# Nanobody mutations against a RelE/ParE family toxin

The target was a RelE/ParE family toxin from a type II toxin-antitoxin system of unclassified Alphaproteobacteria.

Target sequence, possibly one domain of the protein: MTSVRWTHSARRDYRNVLEWLNDRNPTAATRTADRIDDRLALLARMPQMGRSGRVEGTRELVISRTRYLVVYRFEETTDQILIVRLLHGAQRWPPG

Starting binder, a 116-residue nanobody (VHH): EVQLVESGGGLVQAGGSLRLFCAASGFIISNLYMAWLRQAPGKRREWVALISSDDSTYYADSVKDRFTISRDNAKNTVSLQMNSLKPEDTAIYFCARITRTKNDLWGQGTQVTVSS

Predicted complex (target, then binder):
């Protein structure tokens, strides 16, 4: 199974998404968290399911039925996934 | 007794269409992760399309917008509509039940040959 790691920024992104949703609708926060976690578990089984990313060397996985996008790298030689960012559809990517 | 059986493969001209079917027996496919993969001669098996437990779909870049995966819970089947076929799509196509625990179930495959 492909190993999955998170950057500090990605961990912060995930926490921020859950906090934002919990402030508005705790039930939606739970469903969104479950959906994100489910897609990431699937990504570990199929690392290339995301599209080629806008930043070279990255791939992007749209979390269907949400406004969220996972930006990640897949290192084929080490069989590792690095989650770089979790973005809301309103956020600019890449920055600047 | 638990098995997946693919059908619908064949020879088709480039630009043509085929629809593959995958029939499941011994288990119910609703709410399961089901996928189509393919293996061309001399190449590794690669993923093609996935339908997730909530019916969200995902596609490999090489087939996006040409192929459509779908599930028919009443018939307990998964299908793959393949349009605008290219010679590069020539492969044995496999239906699979994908789990988080590596207990995947695979069919025997169906040959798709796209002539130029």
């Amino acid at each position: 199974m492909t190993s999955v790691r998170w950057t500090h920024s990605a961990r912060r992104d995930y926490r921020n998404v859950l906090e934002w949703l919990n402030d508005r609708n705790p039930t939606a926060a739970t469903r969104t968290a479950d959906r994100i976690d489910d897609r990431l578990a699937l990504l570990a089984r199929m690392p290339q399911m995301g599209r080629s990313g806008r930043v070279e060397g990255t791939r992007e996985l749209v979390i269907s039925r949400t406004r969220y996008l996972v930006v990640y790298r897949f290192e084929e030689t080490t069989d590792q996934i690095l989650i770089v960012r979790l973005l809301h559809g309103a956020q600019r990517w890449p920055p600047g | 007794e638990v098995q997946l059986v693919e059908s619908g493969g064949g020879l088709v001209q480039a630009g043509g269409s085929l629809r593959l079917f995958c029939a499941a027996s011994g288990f119910i496919i609703s709410n399961l992760y089901m996928a189509w993969l393919r293996q061309a001669p001399g190449k590794r098996r690669e993923w093609v399309a996935l339908i997730s437990s909530d019916d969200s779909t995902y596609y490999a870049d090489s087939v996006k917008d040409r192929f459509t995966i779908s599930r028919d819970n009443a018939k307990n089947t998964v299908s793959l509509q393949m349009n605008s076929l290219k010679p590069e799509d020539t492969a044995i196509y496999f239906c699979a039940r994908i789990t988080r625990t590596k207990n995947d179930l695979w069919g025997q495959g169906t040959q798709v040959t796209v002539s130029s």

The site on the toxin combined a helical face (D34, R35, D38, R39, L42, R45) with strand residues R59 and L61 and loop residues M1, M46, Q48, M49, S64 and R65. Numbering is sequential along each chain and follows no antibody scheme. Nothing was measured in a lab: structures and outcomes alike came from a prediction model. Each trial was made from, and compared with, the best design so far, called the reference.

## Trial 1: Y58→I

The binder's Y58, in CDR2, hydrogen-bonded to target R39 and S64 and lay against R39, M49 and L61. Y58→I was predicted to be unfavorable for binding and was dropped. The variant could not be placed reliably, so its contacts are unknown, but isoleucine may have lacked the reach of the aromatic ring.

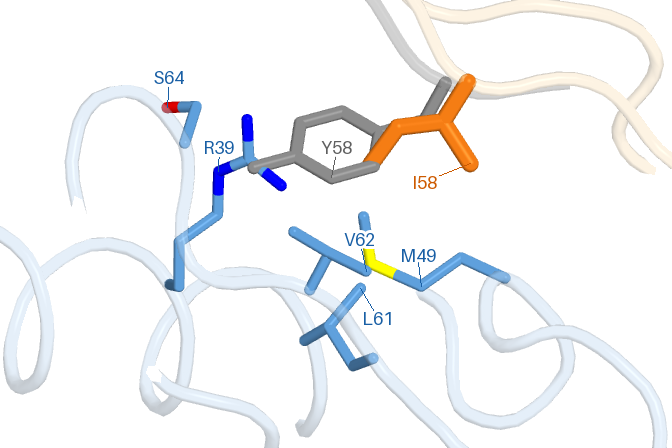
Y58→I beside target R39, M49, L61 and S64, with the old side chain in gray, the new one in orange and target residues in blue. In every panel, a dashed line is a polar contact in that particular model; the text follows the consensus of the predictions, so the two can differ.

## Trial 2: S56→D

S56, in CDR2, only grazed target R39, S64 and R65. The S56→D variant was predicted to bind tighter than the reference and replaced it. The aspartate formed a salt bridge with target R39 and a hydrogen bond to S64. A negative charge probably suited this arginine-rich corner.

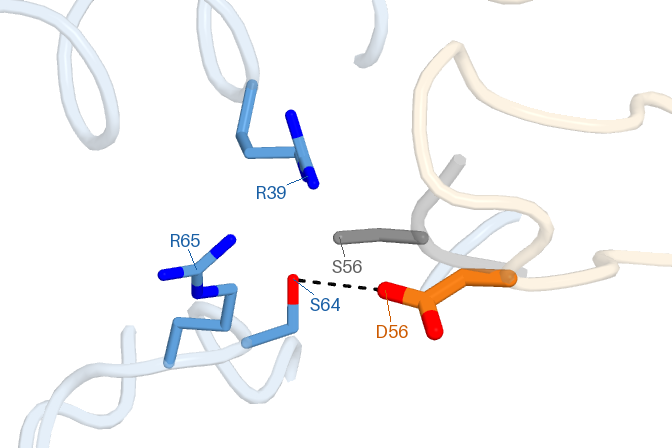
S56→D with target R39, S64 and R65.

## Trial 3: S52→G, D54→Y and Y59→R

In CDR2, S52 brushed target R39, D54 formed salt bridges with target R35 and R39, and Y59 skimmed target M46 and Q48. The computed verdict on S52→G, D54→Y and Y59→R together was destabilizing for binding, and the reference stood.

Y54 rested on target R65 and made a backbone hydrogen bond to it, while G52 and R59 had no lasting contacts. The binder's W47 also lost its hold on target R45. Giving up the salt bridges was a plausible cost, although no mutation was isolated.

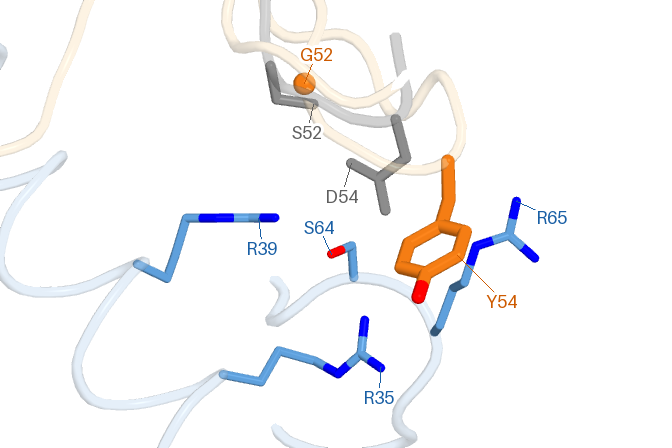
D54→Y and S52→G with target R35, R39, S64 and R65.

## Trial 4: I29→V

I29, in CDR1, had no consistent contact with the toxin. The prediction placed I29→V about level with the reference, and it was not kept. Valine made no regular contact either, so trimming a methyl group probably mattered little.

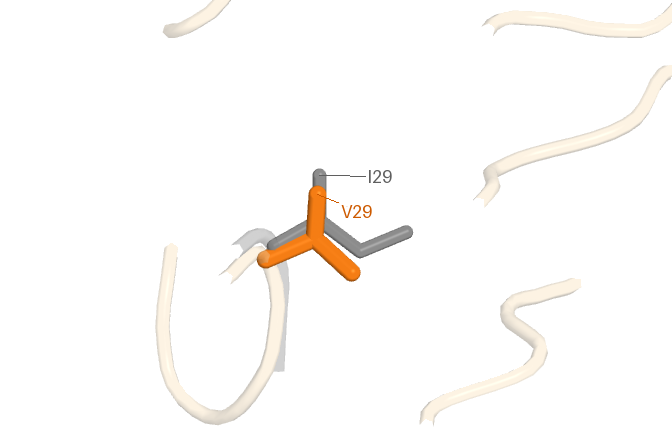
I29→V, with no target residue near enough to draw.

## Trial 5: N31→G, Y33→H and K102→G

In CDR1, N31 had no stable target contact, while Y33 hydrogen-bonded to target R39 and leaned on L42. K102, in CDR3, lay against target M1. Between the reference and the variant with N31→G, Y33→H and K102→G, the better predicted binder was the variant, by far. All three mutations were carried forward.

H33 stayed against target L42 but hydrogen-bonded to D38. G31 remained unengaged, and G102 grazed target R45. The smaller ring may have fitted the helix better, and removing a lysine may have eased repulsion from the target's arginines, but the credit could not be divided.

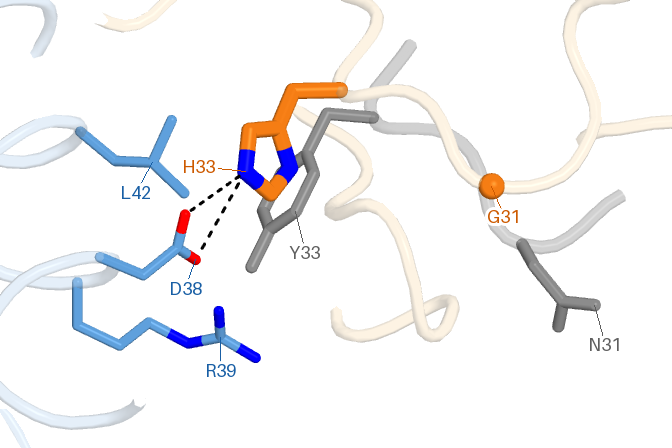
Y33→H and N31→G with target D38, R39 and L42.

## Trial 6: Y58→R

The binder's Y58 now hydrogen-bonded to target R39 and sat against M46 and M49. Y58→R was modelled as strongly unfavorable for binding and was discarded. Of those contacts, arginine kept only M49, and the binder's W47 came away from target R45. A flexible, positive side chain was probably a poor substitute for a ring beside the target's methionines and R39.

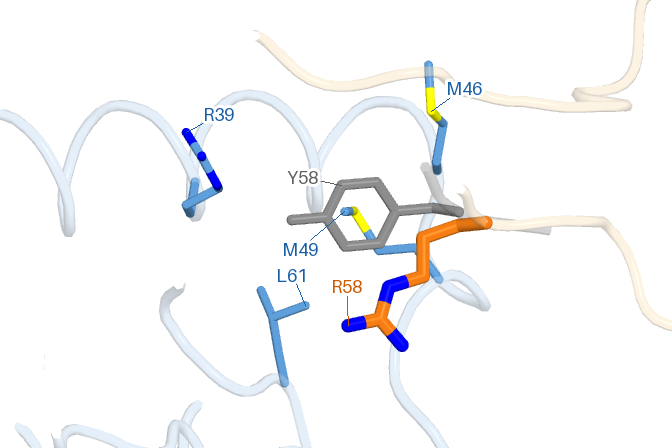
Y58→R with target R39, M46, M49 and L61.

## Trial 7: L50→D, T99→D and D104→E

L50, in CDR2, rested on target L42. In CDR3, T99 made a backbone hydrogen bond to target R45, and D104 formed a salt bridge with it. With L50→D, T99→D and D104→E, the variant was predicted to bind far more weakly than the reference, which stayed.

The binder shifted on the toxin. D50 paired with target R39, but D99 and E104 scarcely reached target R45, and the binder's H33 and W47 lost their hydrogen bonds to the helix. The new salt bridge apparently could not make up for the disturbance around target L42 and R45.

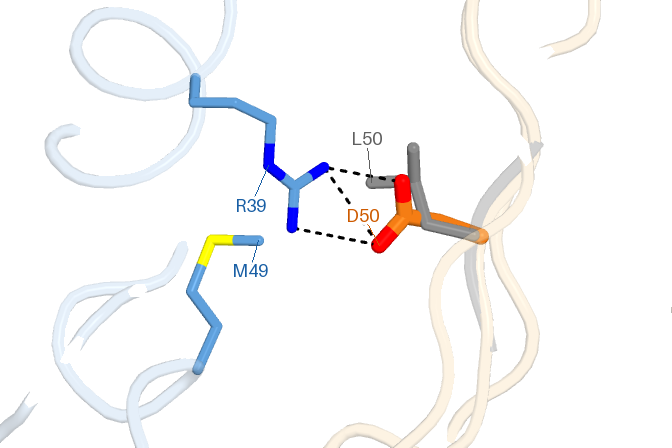
L50→D with target R39 and M49, the old binder overlaid on the new pose.

## Trial 8: Y58→L

The binder's Y58 still touched target R39, M46 and M49. The computed verdict on Y58→L was strongly destabilizing for binding, so tyrosine remained. Leucine kept only the M49 contact. The binder's W47 also let go of target R45, and its D61 lost a backbone hydrogen bond to target Q48. Hydrophobic character alone seemed insufficient here.

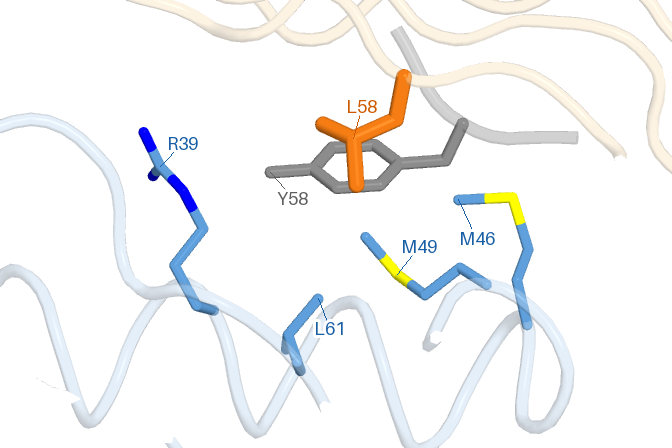
Y58→L with target R39, M46, M49 and L61.

## Trial 9: H33→N, D56→N and I98→V

The binder's H33 touched target D38 and L42, and its I98 lay along target R45. Its D56 had salt bridges to target R35, R39 and R65 and a hydrogen bond to S64. Modelling placed the combination of H33→N, D56→N and I98→V below the reference, and it was set aside.

N33 kept target L42 but lost the bond to D38, N56 only skimmed target R39 and S64, and V98 still met target R45. Neutralizing the aspartate likely contributed, in line with trial 2, though the other mutations may have shared the cost.

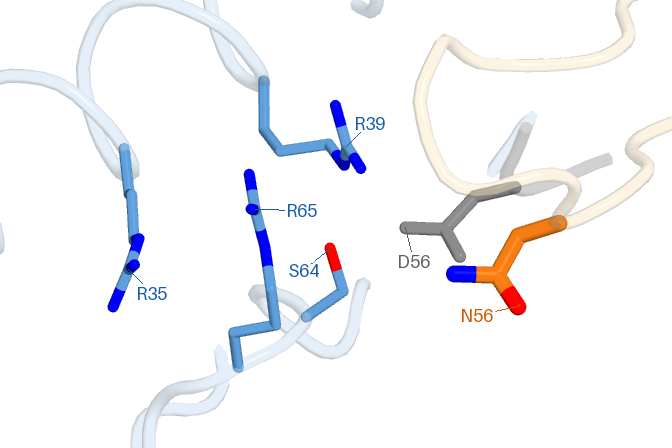
D56→N with target R35, R39, S64 and R65.

## Trial 10: T99→I

T99, in CDR3, held target R45 through a backbone hydrogen bond. Of the reference and the T99→I variant, the better predicted binder was the variant, which became the reference.

I99 kept that bond, and the neighboring I98 gained contact with target L42. Meanwhile, the binder's D56 lost its salt bridge to target R35, and its Y58 lost the hydrogen bond to target R39. The new side chain had no contact that explained the gain, but it may have helped seat CDR3 on the helix.

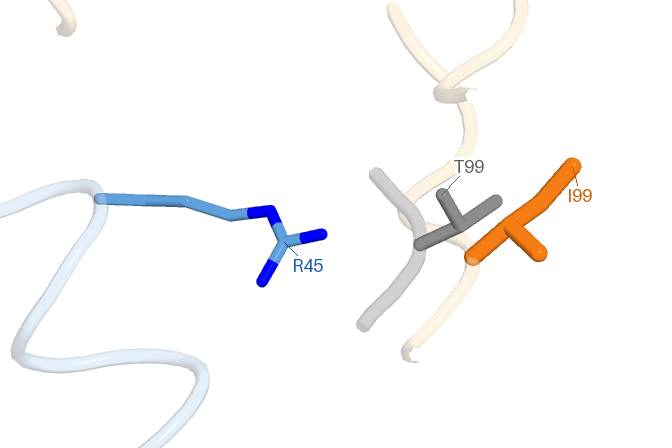
T99→I with target R45.

## Trial 11: T101→S

T101, in CDR3, made no lasting contact with the toxin. T101→S was predicted to be roughly neutral for binding and was not adopted. Serine was equally unengaged, suggesting that the threonine's methyl group added little.

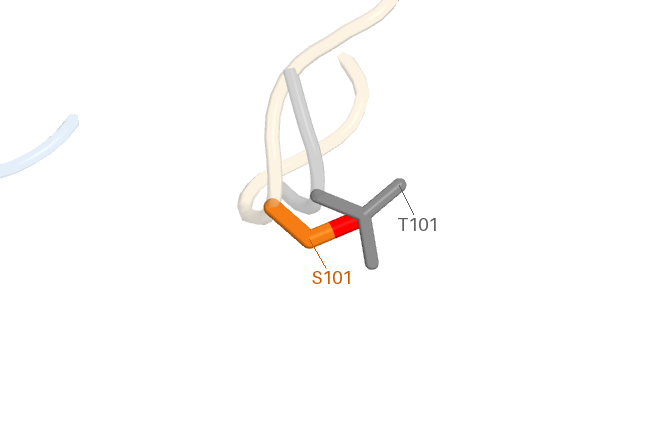
T101→S, with no target residue close enough to show.

## Trial 12: I98→Q

The binder's I98 now nestled against target L42 and R45. The I98→Q variant was expected to bind more weakly than the reference and was dropped. Glutamine hydrogen-bonded to target R45 but gave up the packing, and the binder's D56 lost its salt bridge to target R39. Nonpolar contact here was probably worth more than an added hydrogen bond.

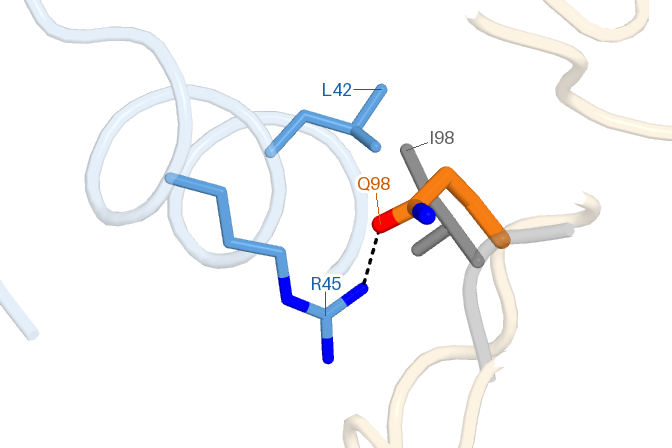
I98→Q with target L42 and R45.

## Trial 13: Y58→L

In the reference carrying I99, the binder's Y58 rested on target M49 with no hydrogen bond to R39. The computed verdict on Y58→L in this background was strongly destabilizing for binding, and the reference held.

Leucine hardly reached target M49, and the binder's D61 lost its contacts with target Q48. Since the tyrosine's hydrogen bond was already absent, the result suggested that the ring's size and shape mattered in themselves.

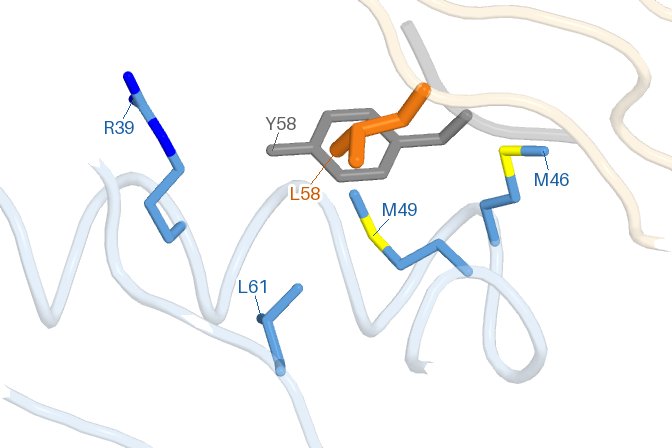
Y58→L among target R39, M46, M49 and L61.

## Trial 14: L50→E, D54→L and Y58→F

In CDR2, L50 lay against target L42 and M46, D54 paired with target R35, R39 and R65, and Y58 met target M49. The prediction put the variant with L50→E, D54→L and Y58→F far below the reference, and it was discarded.

No trustworthy binding arrangement emerged, leaving no contacts to inspect. Placing a charge on the nonpolar patch while removing one from the arginine cluster was a likely cause. The effect of phenylalanine could not be separated out.

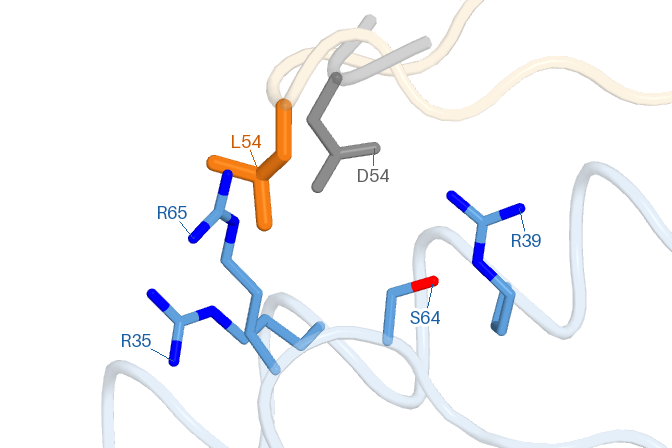
D54→L with target R35, R39, S64 and R65.

## Trial 15: H33→Y, S52→R and I98→S

The binder's H33 engaged target D38 and L42, its S52 brushed target R39 and L42, and its I98 covered target L42 and R45. Between the reference and the variant with H33→Y, S52→R and I98→S, the better predicted binder was by far the reference, which was retained.

The variant's placement was too uncertain to assign contacts. R52 may have crowded and repelled target R39, and S98 probably offered little packing. The return to tyrosine at binder position 33 could not be judged alone.

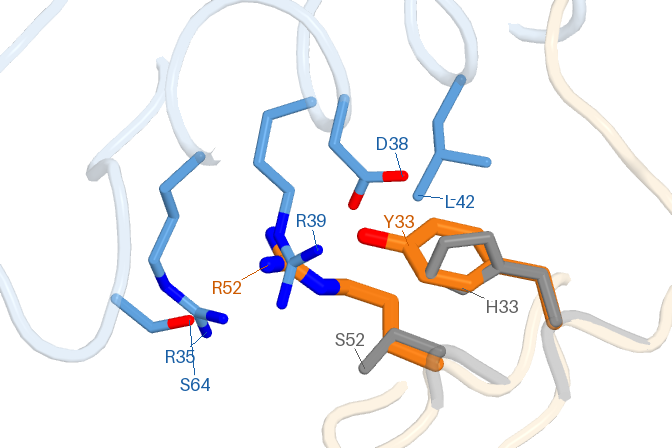
H33→Y and S52→R with target R35, D38, R39, L42 and S64, the variant overlaid on the earlier design's pose.

## Trial 16: I29→V

I29, in CDR1, still had no regular contact with the toxin. I29→V was modelled as about neutral for binding and was not kept. Valine found no partner either, consistent with a position outside the interface.

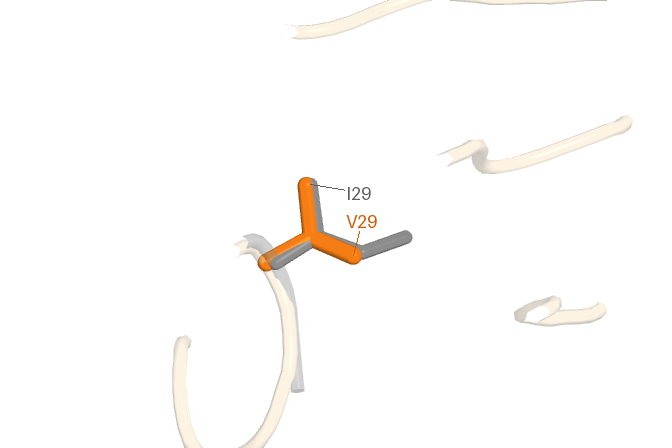
I29→V, with no target residue within drawing range.

## The final design

The best design was the reference from trial 10, carrying N31→G, Y33→H, S56→D, T99→I and K102→G. It was predicted to bind far better than the starting nanobody, and its interface was modelled with confidence.

Final sequence: EVQLVESGGGLVQAGGSLRLFCAASGFIISGLHMAWLRQAPGKRREWVALISSDDDTYYADSVKDRFTISRDNAKNTVSLQMNSLKPEDTAIYFCARIIRTGNDLWGQGTQVTVSS

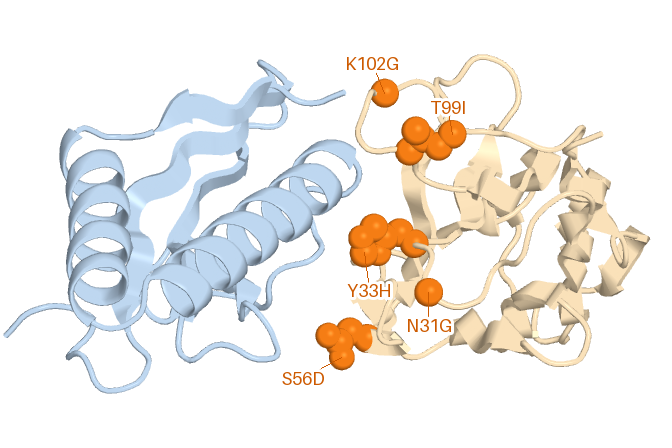
The whole final complex, with the target in pale blue, the binder in pale orange and side chains that differ from the start as orange spheres.

## What this target wants from a binder

The predictions favored aspartates at binder positions 54 and 56, facing the target's R35, R39 and R65. They also favored nonpolar cover for target L42, M46 and M49, supplied by the binder's W47, L50, Y58 and I98. Tyrosine at 58 outperformed isoleucine, leucine and arginine, probably through its ring.

Along the helix, the best model had the binder's H33 hydrogen-bonded to target D38, although histidine's advantage appeared only alongside G31 and G102. Target R45 was held by the binder's W47, I98, I99 and D104, with isoleucine preferred to threonine at 99. Salt bridges from the binder's D61 to target R59 and from its R100 to target D34 completed the interface but were never tested by mutation.

The predictions argued against polar replacements for the binder's I98 and against losing its ring at 58. Less certainly, since these came in combinations, they disfavored acids at 50, arginine at 52 and removal of the charge at 54 or 56. Conservative mutations at 29 and 101 made little predicted difference.